The surface this binder covers is a patchwork of helix, strand and loop, with acidic side chains beside hydrophobic ones. It belongs to a bacterial limonene-1,2-epoxide hydrolase domain-containing protein, and the design facing it is an 85-residue minibinder.

Target sequence: MTSTPTEVVSSFITSIEGRDAAAAVAHLSSQCEYDNVPIGKVHGRKAVLDILDPLLGSCSTVEWPVLRQATAGNLVFNERLDRFEMAHGWVELEVAGVFEVTNGEITLWRDYFDLATYQNQLPGS

Starting binder: SDAEEIIEELENAEPKSPEELLRVLKRLLRRAKKNGLSEKFIDFFKRRVERLEDPENAEEVFRAAQMRMKHYGLYLRKIIEEEEQ

Every structure here is computed, and each mutation's effect is inferred from the modelled interface rather than measured. Each trial is compared with the working design, the best so far. Mutations are always in the binder, and the residues they touch are the target's.

## Trial 1

Q: Would Arg47→Ser/Glu50→Arg/Lys70→Tyr/Lys78→Leu be a gain or a loss for binding?

A: A predicted loss. On the binder's third helix, Ser47 makes hydrogen bonds but cannot replace arginine's salt bridges to target Asp50 and Asp53, while Arg50 finds no steady partner. On the fourth helix, Tyr70 reaches His88 but gives up the Gly124 backbone bond, and Leu78 keeps only Ser58. Lost charge pairing may contribute.

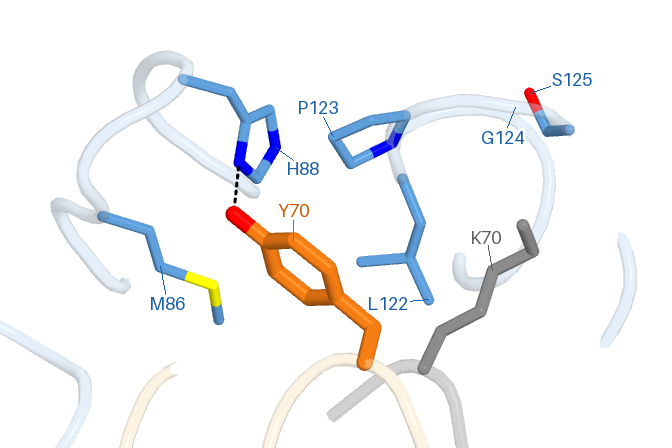
Lys70→Tyr near target His88, Pro123 and Gly124, with the old side chain gray, the new one orange and target residues blue. These views use one predicted model apiece and draw its polar contacts as dashes; the description keeps to bonds found in a majority of the models.

## Trial 2

Q: Before I order Arg47→Lys/Glu60→Ile/Leu74→Phe/Tyr75→Met, does it hurt binding?

A: Yes, predicted binding suffers badly. The original residues pair with target Asp50 and Asp53, bond to His43, and rest on Pro123 and Pro54. The variant cannot be placed reliably, so there are no new contacts to interpret.

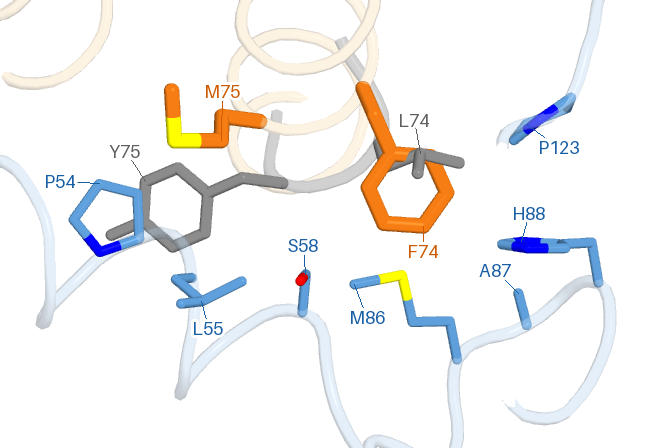
Leu74→Phe/Tyr75→Met near target Pro54, Ser58 and Pro123.

## Trial 3

Q: Would you expect Glu60→Leu to destabilise the complex?

A: Yes, it is predicted to be much less stable. Binder Glu60, on the fourth helix, lies against target Val42 and hydrogen-bonds to the side chain and backbone of His43. Leucine's side chain cannot form such bonds, which may be why no convincing binding position emerges.

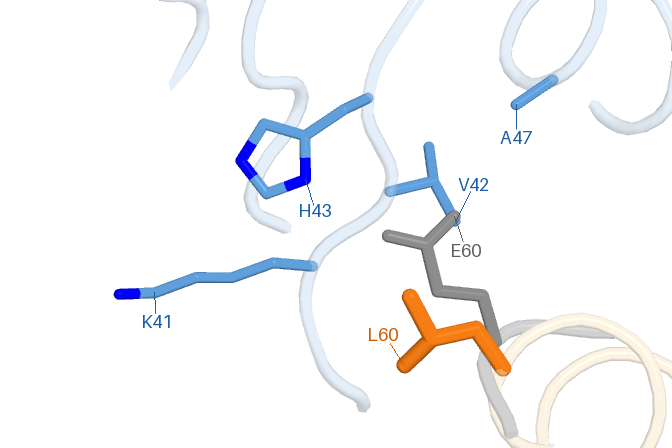
Glu60→Leu beside target Val42 and His43.

## Trial 4

Q: Suppose Arg48→Gln/Tyr75→Asn were present. Would this be a poorer binder?

A: Yes, a far poorer one in the prediction. Binder Arg48 bonds to the backbone of target Asp50, and Tyr75 spreads its ring over Asp53, Pro54 and Gly57. Both replacements are shorter and might fall short of these partners, but the modelled placement is too uncertain to tell.

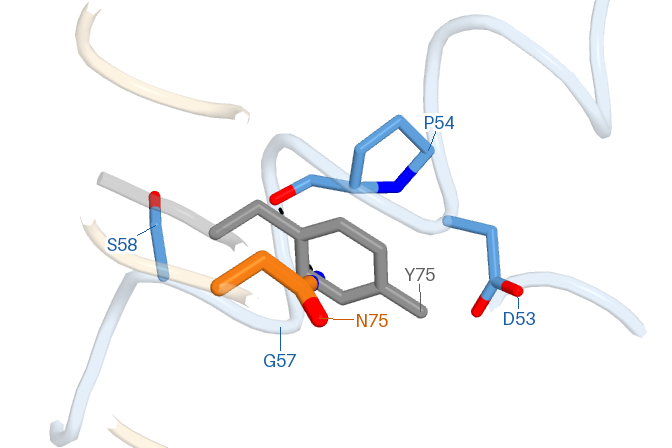
Tyr75→Asn near target Asp53, Pro54 and Gly57.

## Trial 5

Q: Good or bad for binding: Arg48→Leu/Arg68→Pro?

A: Bad, as modelled. Leu48 drops the bond to target Asp50, and Pro68, like the arginine before it, only grazes the target. Proline may also strain the fourth helix, where binder His71 loses its bonds to target Leu55 and Ser58.

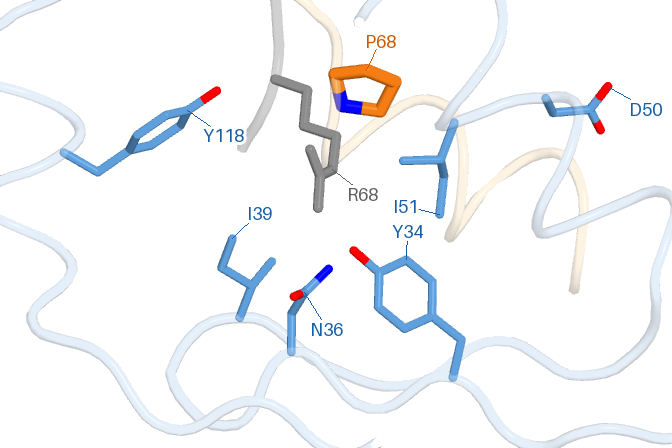
Arg68→Pro near target Asp50 and Ile51.

## Trial 6

Q: Arg48→Tyr/Met67→Tyr/Arg68→Ile/Lys78→Phe: keep or toss?

A: Toss; predicted binding worsens sharply. Tyr48 retains the Asp50 backbone bond, Tyr67 trades Leu115 for Gly40 and Ile51, and Ile68 settles against Ile51 and Pro54. But the binder shifts, Phe78 only brushes Gly57 and Ser58, and binder Glu60 leaves target Val42. The new hydrophobic packing apparently fails to repay the rearrangement.

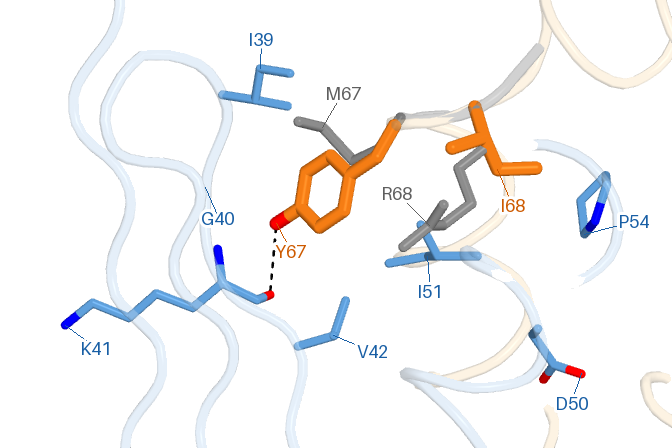
Met67→Tyr/Arg68→Ile near target Ile39, Ile51 and Pro54, with the old binder overlaid on the new pose.

## Trial 7

Q: Is Glu60→Ser a gain or a loss for binding?

A: A computed loss, though milder than with leucine. Serine still touches target Val42 but no longer bonds to His43. Polarity alone seems insufficient here, and reach probably matters too.

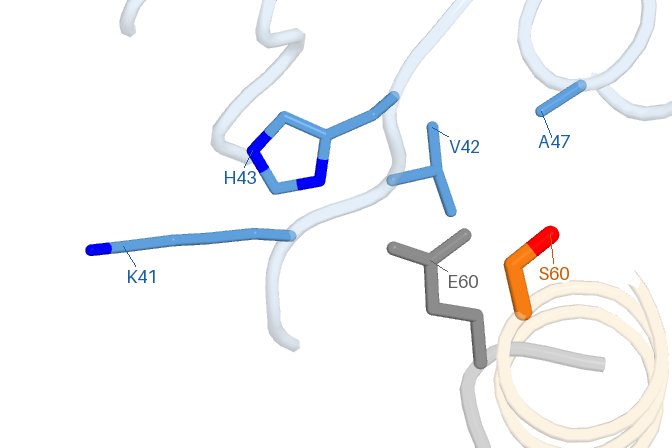
Glu60→Ser beside target Val42 and His43.

## Trial 8

Q: Before Arg68→Asn/Lys78→Arg goes on the order sheet, does it hurt binding?

A: No, it is predicted to help. Where Arg68 only skimmed the surface, the compact Asn68 nestles against target Ile51 and bonds to its backbone. Arg78 gives up lysine's contact with Gly57 but adds a bond to the Ser58 backbone. Either could explain the gain, which comes despite binder Arg47 losing its bridge to target Asp50. Both mutations enter the working design.

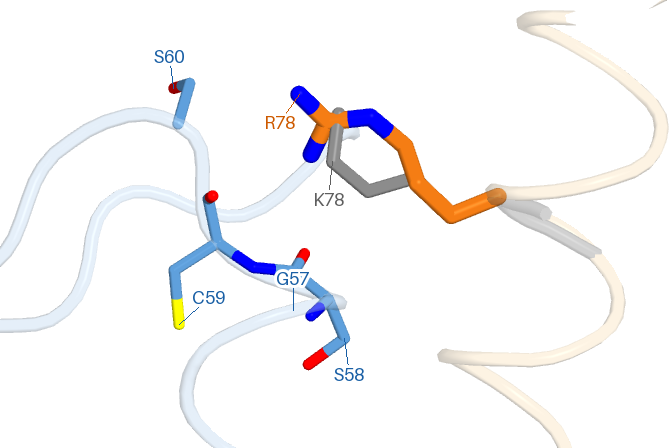
Lys78→Arg near target Gly57, Ser58 and Ser60.

## Trial 9

Q: Would you expect Met67→Val to destabilise the complex?

A: Yes, severely, according to the prediction. Methionine now spans target Ile39, Gly40 and Val42, whereas the shorter valine reaches only Ile39. Neighbouring binder Asn68 also loses its hold on target Ile51. In this setting, the smaller side chain probably leaves a hydrophobic patch underfilled.

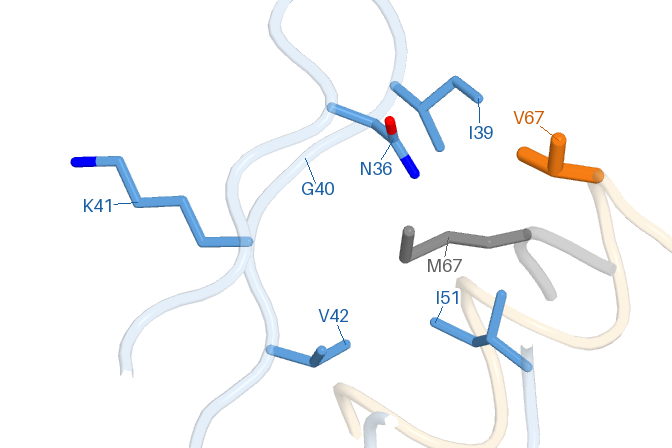
Met67→Val near target Ile39, Gly40 and Val42.

## Trial 10

Q: Suppose we add Arg48→Tyr/Arg51→Met/Lys70→Leu/Tyr72→His. Is the result a poorer binder?

A: Yes, it is expected to be much poorer. Tyr48 has no steady partner, and Met51 replaces a salt bridge to target Asp50 with nonpolar packing. Leu70 touches Met86 and Pro123 without lysine's backbone bond, and His72 has little of tyrosine's contact with Pro54. The whole binder shifts, so blame is hard to assign.

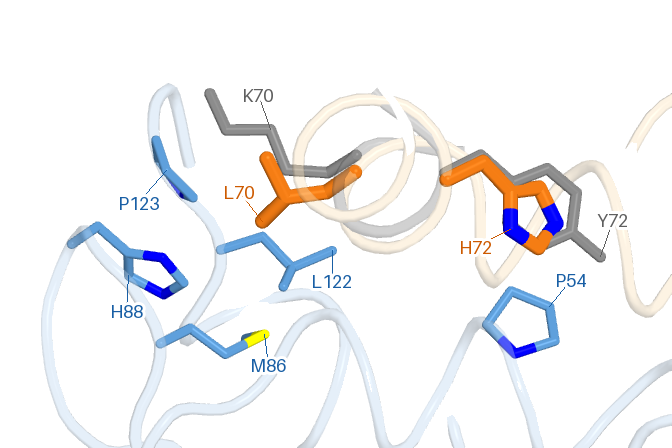
Lys70→Leu/Tyr72→His near target Pro54, Met86 and Pro123, with the old binder overlaid on the new pose.

## Trial 11

Q: Is Arg48→Met/Arg63→His good or bad for binding?

A: Very bad, in the model. Met48 loses the backbone bond to target Asp50, and His63 loses arginine's faint contact with Lys41 and Val42. Binder Arg78 also lets go of the target's Ser58 backbone. These modest changes don't fully explain so large a drop.

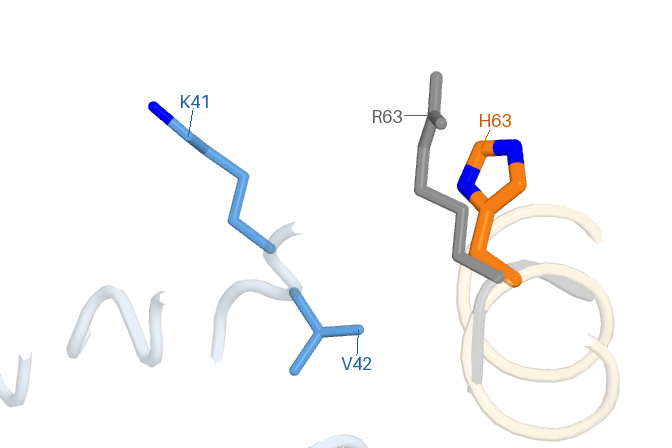
Arg63→His near target Lys41 and Val42.

## Trial 12

Q: Keep or toss Phe44→Val/Arg47→Ser/Ala64→Leu/His71→Phe?

A: Toss; predicted binding falls steeply. Binder Phe44 has no steady contact to lose, but Arg47 pairs with target Asp53, Ala64 touches Ile51, and His71 lies on Leu55 and bonds to Tyr118. Serine removes the charge and phenylalanine the hydrogen-bonding ability. With no dependable structure for the complex, the cause stays open.

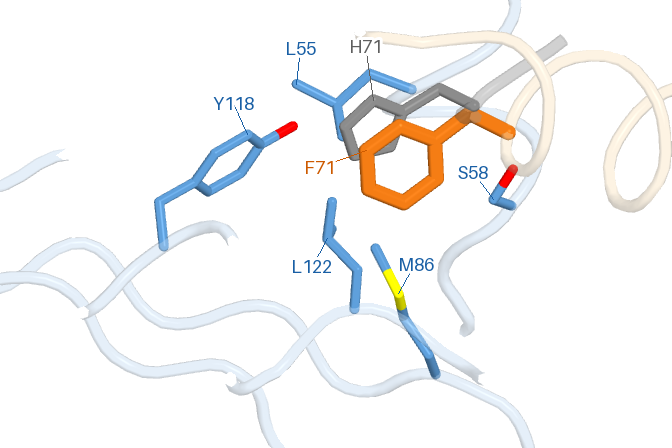
His71→Phe near target Leu55, Tyr118 and Leu122.

## Trial 13

Q: Would Phe44→Ile/Glu60→Lys be a gain or a loss?

A: A large predicted loss. Position 44 remains without a steady partner, while Lys60 only grazes target His43, giving up glutamate's backbone bond and packing. Lysine cannot accept hydrogen bonds through its side chain, a plausible cause, though Ile44 could also disturb the binder's own fold.

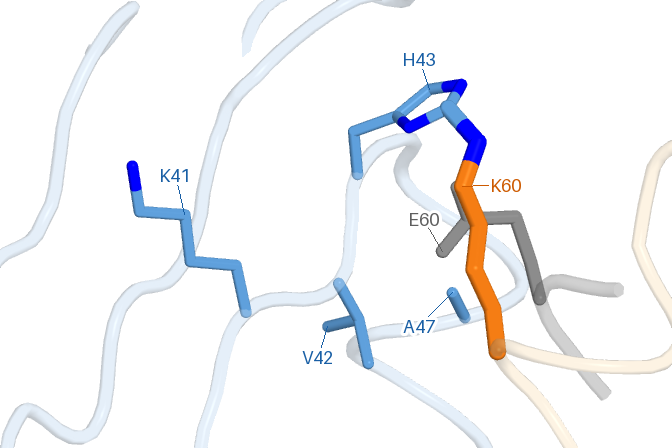
Glu60→Lys near target Lys41, Val42 and His43.

## Trial 14

Q: Before I order Val61→Asn, will it hurt binding?

A: No, the prediction improves. On the fourth helix, valine skims target Asp50, and asparagine just as lightly skims Val42 and Ala47. Elsewhere, binder Arg47 regains its salt bridge to target Asp50 and binder Arg51 leans on Ala47 and Asp50, although Asn68 loses its backbone bond. The benefit may therefore come indirectly, from how the helices sit. Asn61 joins the working design.

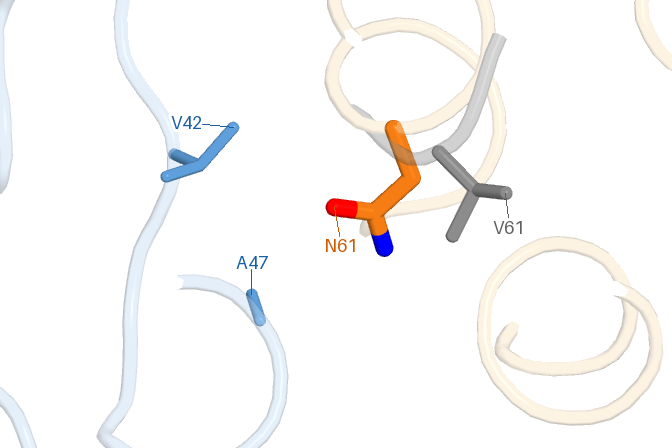
Val61→Asn near target Val42 and Ala47, with the old binder overlaid on the new pose.

## Trial 15

Q: Would you expect Glu60→Gln/Ala64→Tyr/Met67→Val/His71→Val to destabilise the complex?

A: No, it is predicted to be stabilised. Where alanine touched only target Ile51, Tyr64 covers Ile39, Val42 and Ile51 and bonds to Asn36 and the Gly40 backbone. Gln60 leaves His43 for a bond to the Ile39 backbone. Val67 keeps methionine's Ile39 and Leu115 contacts and adds Tyr118, while Val71 keeps histidine's Leu55 contact and adds Leu122. Binder Asn68 now bonds to target Tyr118.

Met67→Val alone was costly in an earlier background, so perhaps Tyr64 fills space that valine cannot. No mutation can take sole credit, and all four carry forward.

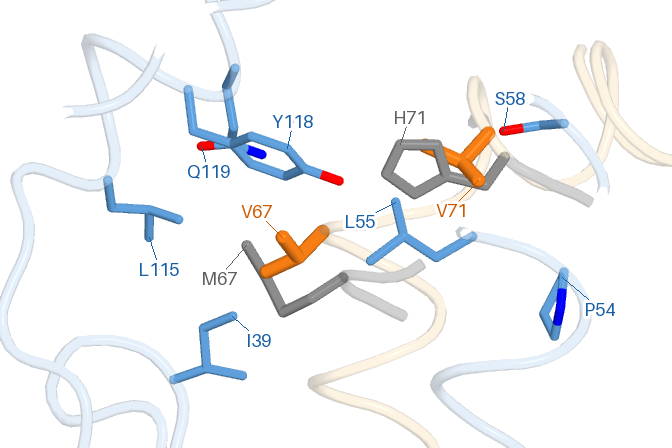
His71→Val/Met67→Val near target Ile39, Leu55, Leu115 and Tyr118.

## Trial 16

Q: Suppose Arg78→Gln were present. Would this become a poorer binder?

A: No, it is predicted to be about as good. Arginine rests on target Ser58 and Ser60, but sits near the like-charged Arg19. Glutamine sheds both the packing and the repulsion, merely brushing Gly57, and the effects may cancel. The working design keeps Arg78.

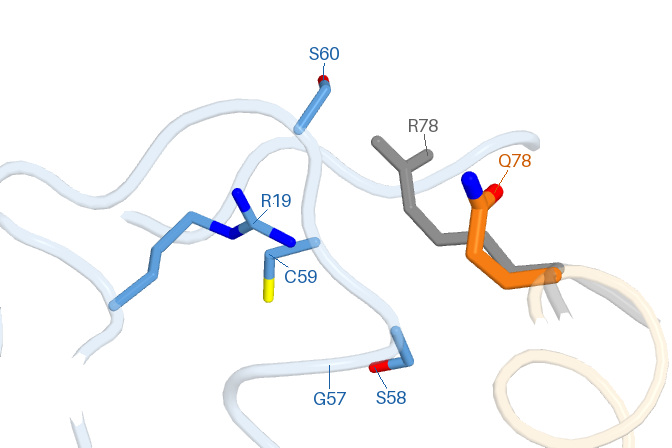
Arg78→Gln near target Arg19, Gly57, Ser58 and Ser60.

## What the target wants

The best design comes from trial 15 and is predicted to bind far better than the start, with a confidently modelled interface. It carries Glu60→Gln/Val61→Asn/Ala64→Tyr/Met67→Val/Arg68→Asn/His71→Val/Lys78→Arg.

Final binder: SDAEEIIEELENAEPKSPEELLRVLKRLLRRAKKNGLSEKFIDFFKRRVERLEDPENAEQNFRYAQVNMKVYGLYLRRIIEEEEQ

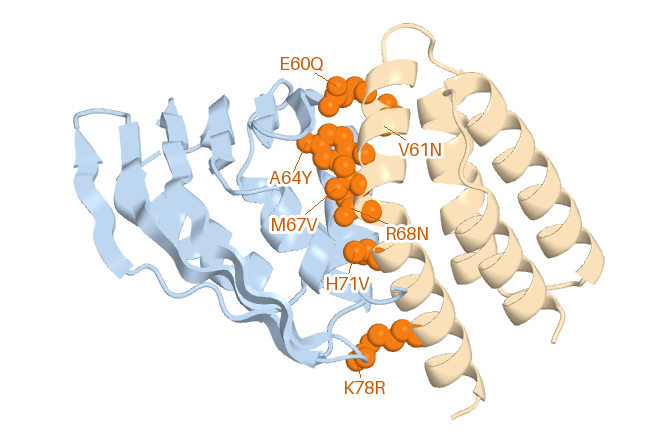
The final complex, with the target pale blue, the binder pale orange and side chains that differ from the start as orange spheres.

The predictions favor arginines at binder positions 47, 48 and 51, facing the acidic patch of target Asp50 and Asp53. Every trial replacing one fares worse, though always with other mutations present.

Along the fourth helix, they favor hydrophobic cover edged with hydrogen bonds. Binder Tyr64 covers target Ile39, Val42 and Ile51, and in its company small valines at 67 and 71 suit Leu115, Tyr118, Leu55 and Leu122. Binder Tyr72 and Tyr75 lie on target Pro54, while Lys70 and Leu74 meet the loop around Pro123. Position 60 appears to need a long hydrogen-bond acceptor, glutamate or, in the final combination, glutamine. Asparagine suits 61 and 68, and 78 takes arginine or glutamine.

The modelled results argue against leucine or serine at 60, against shrinking Met67 on its own, and against trading polar anchors wholesale for hydrophobic bulk.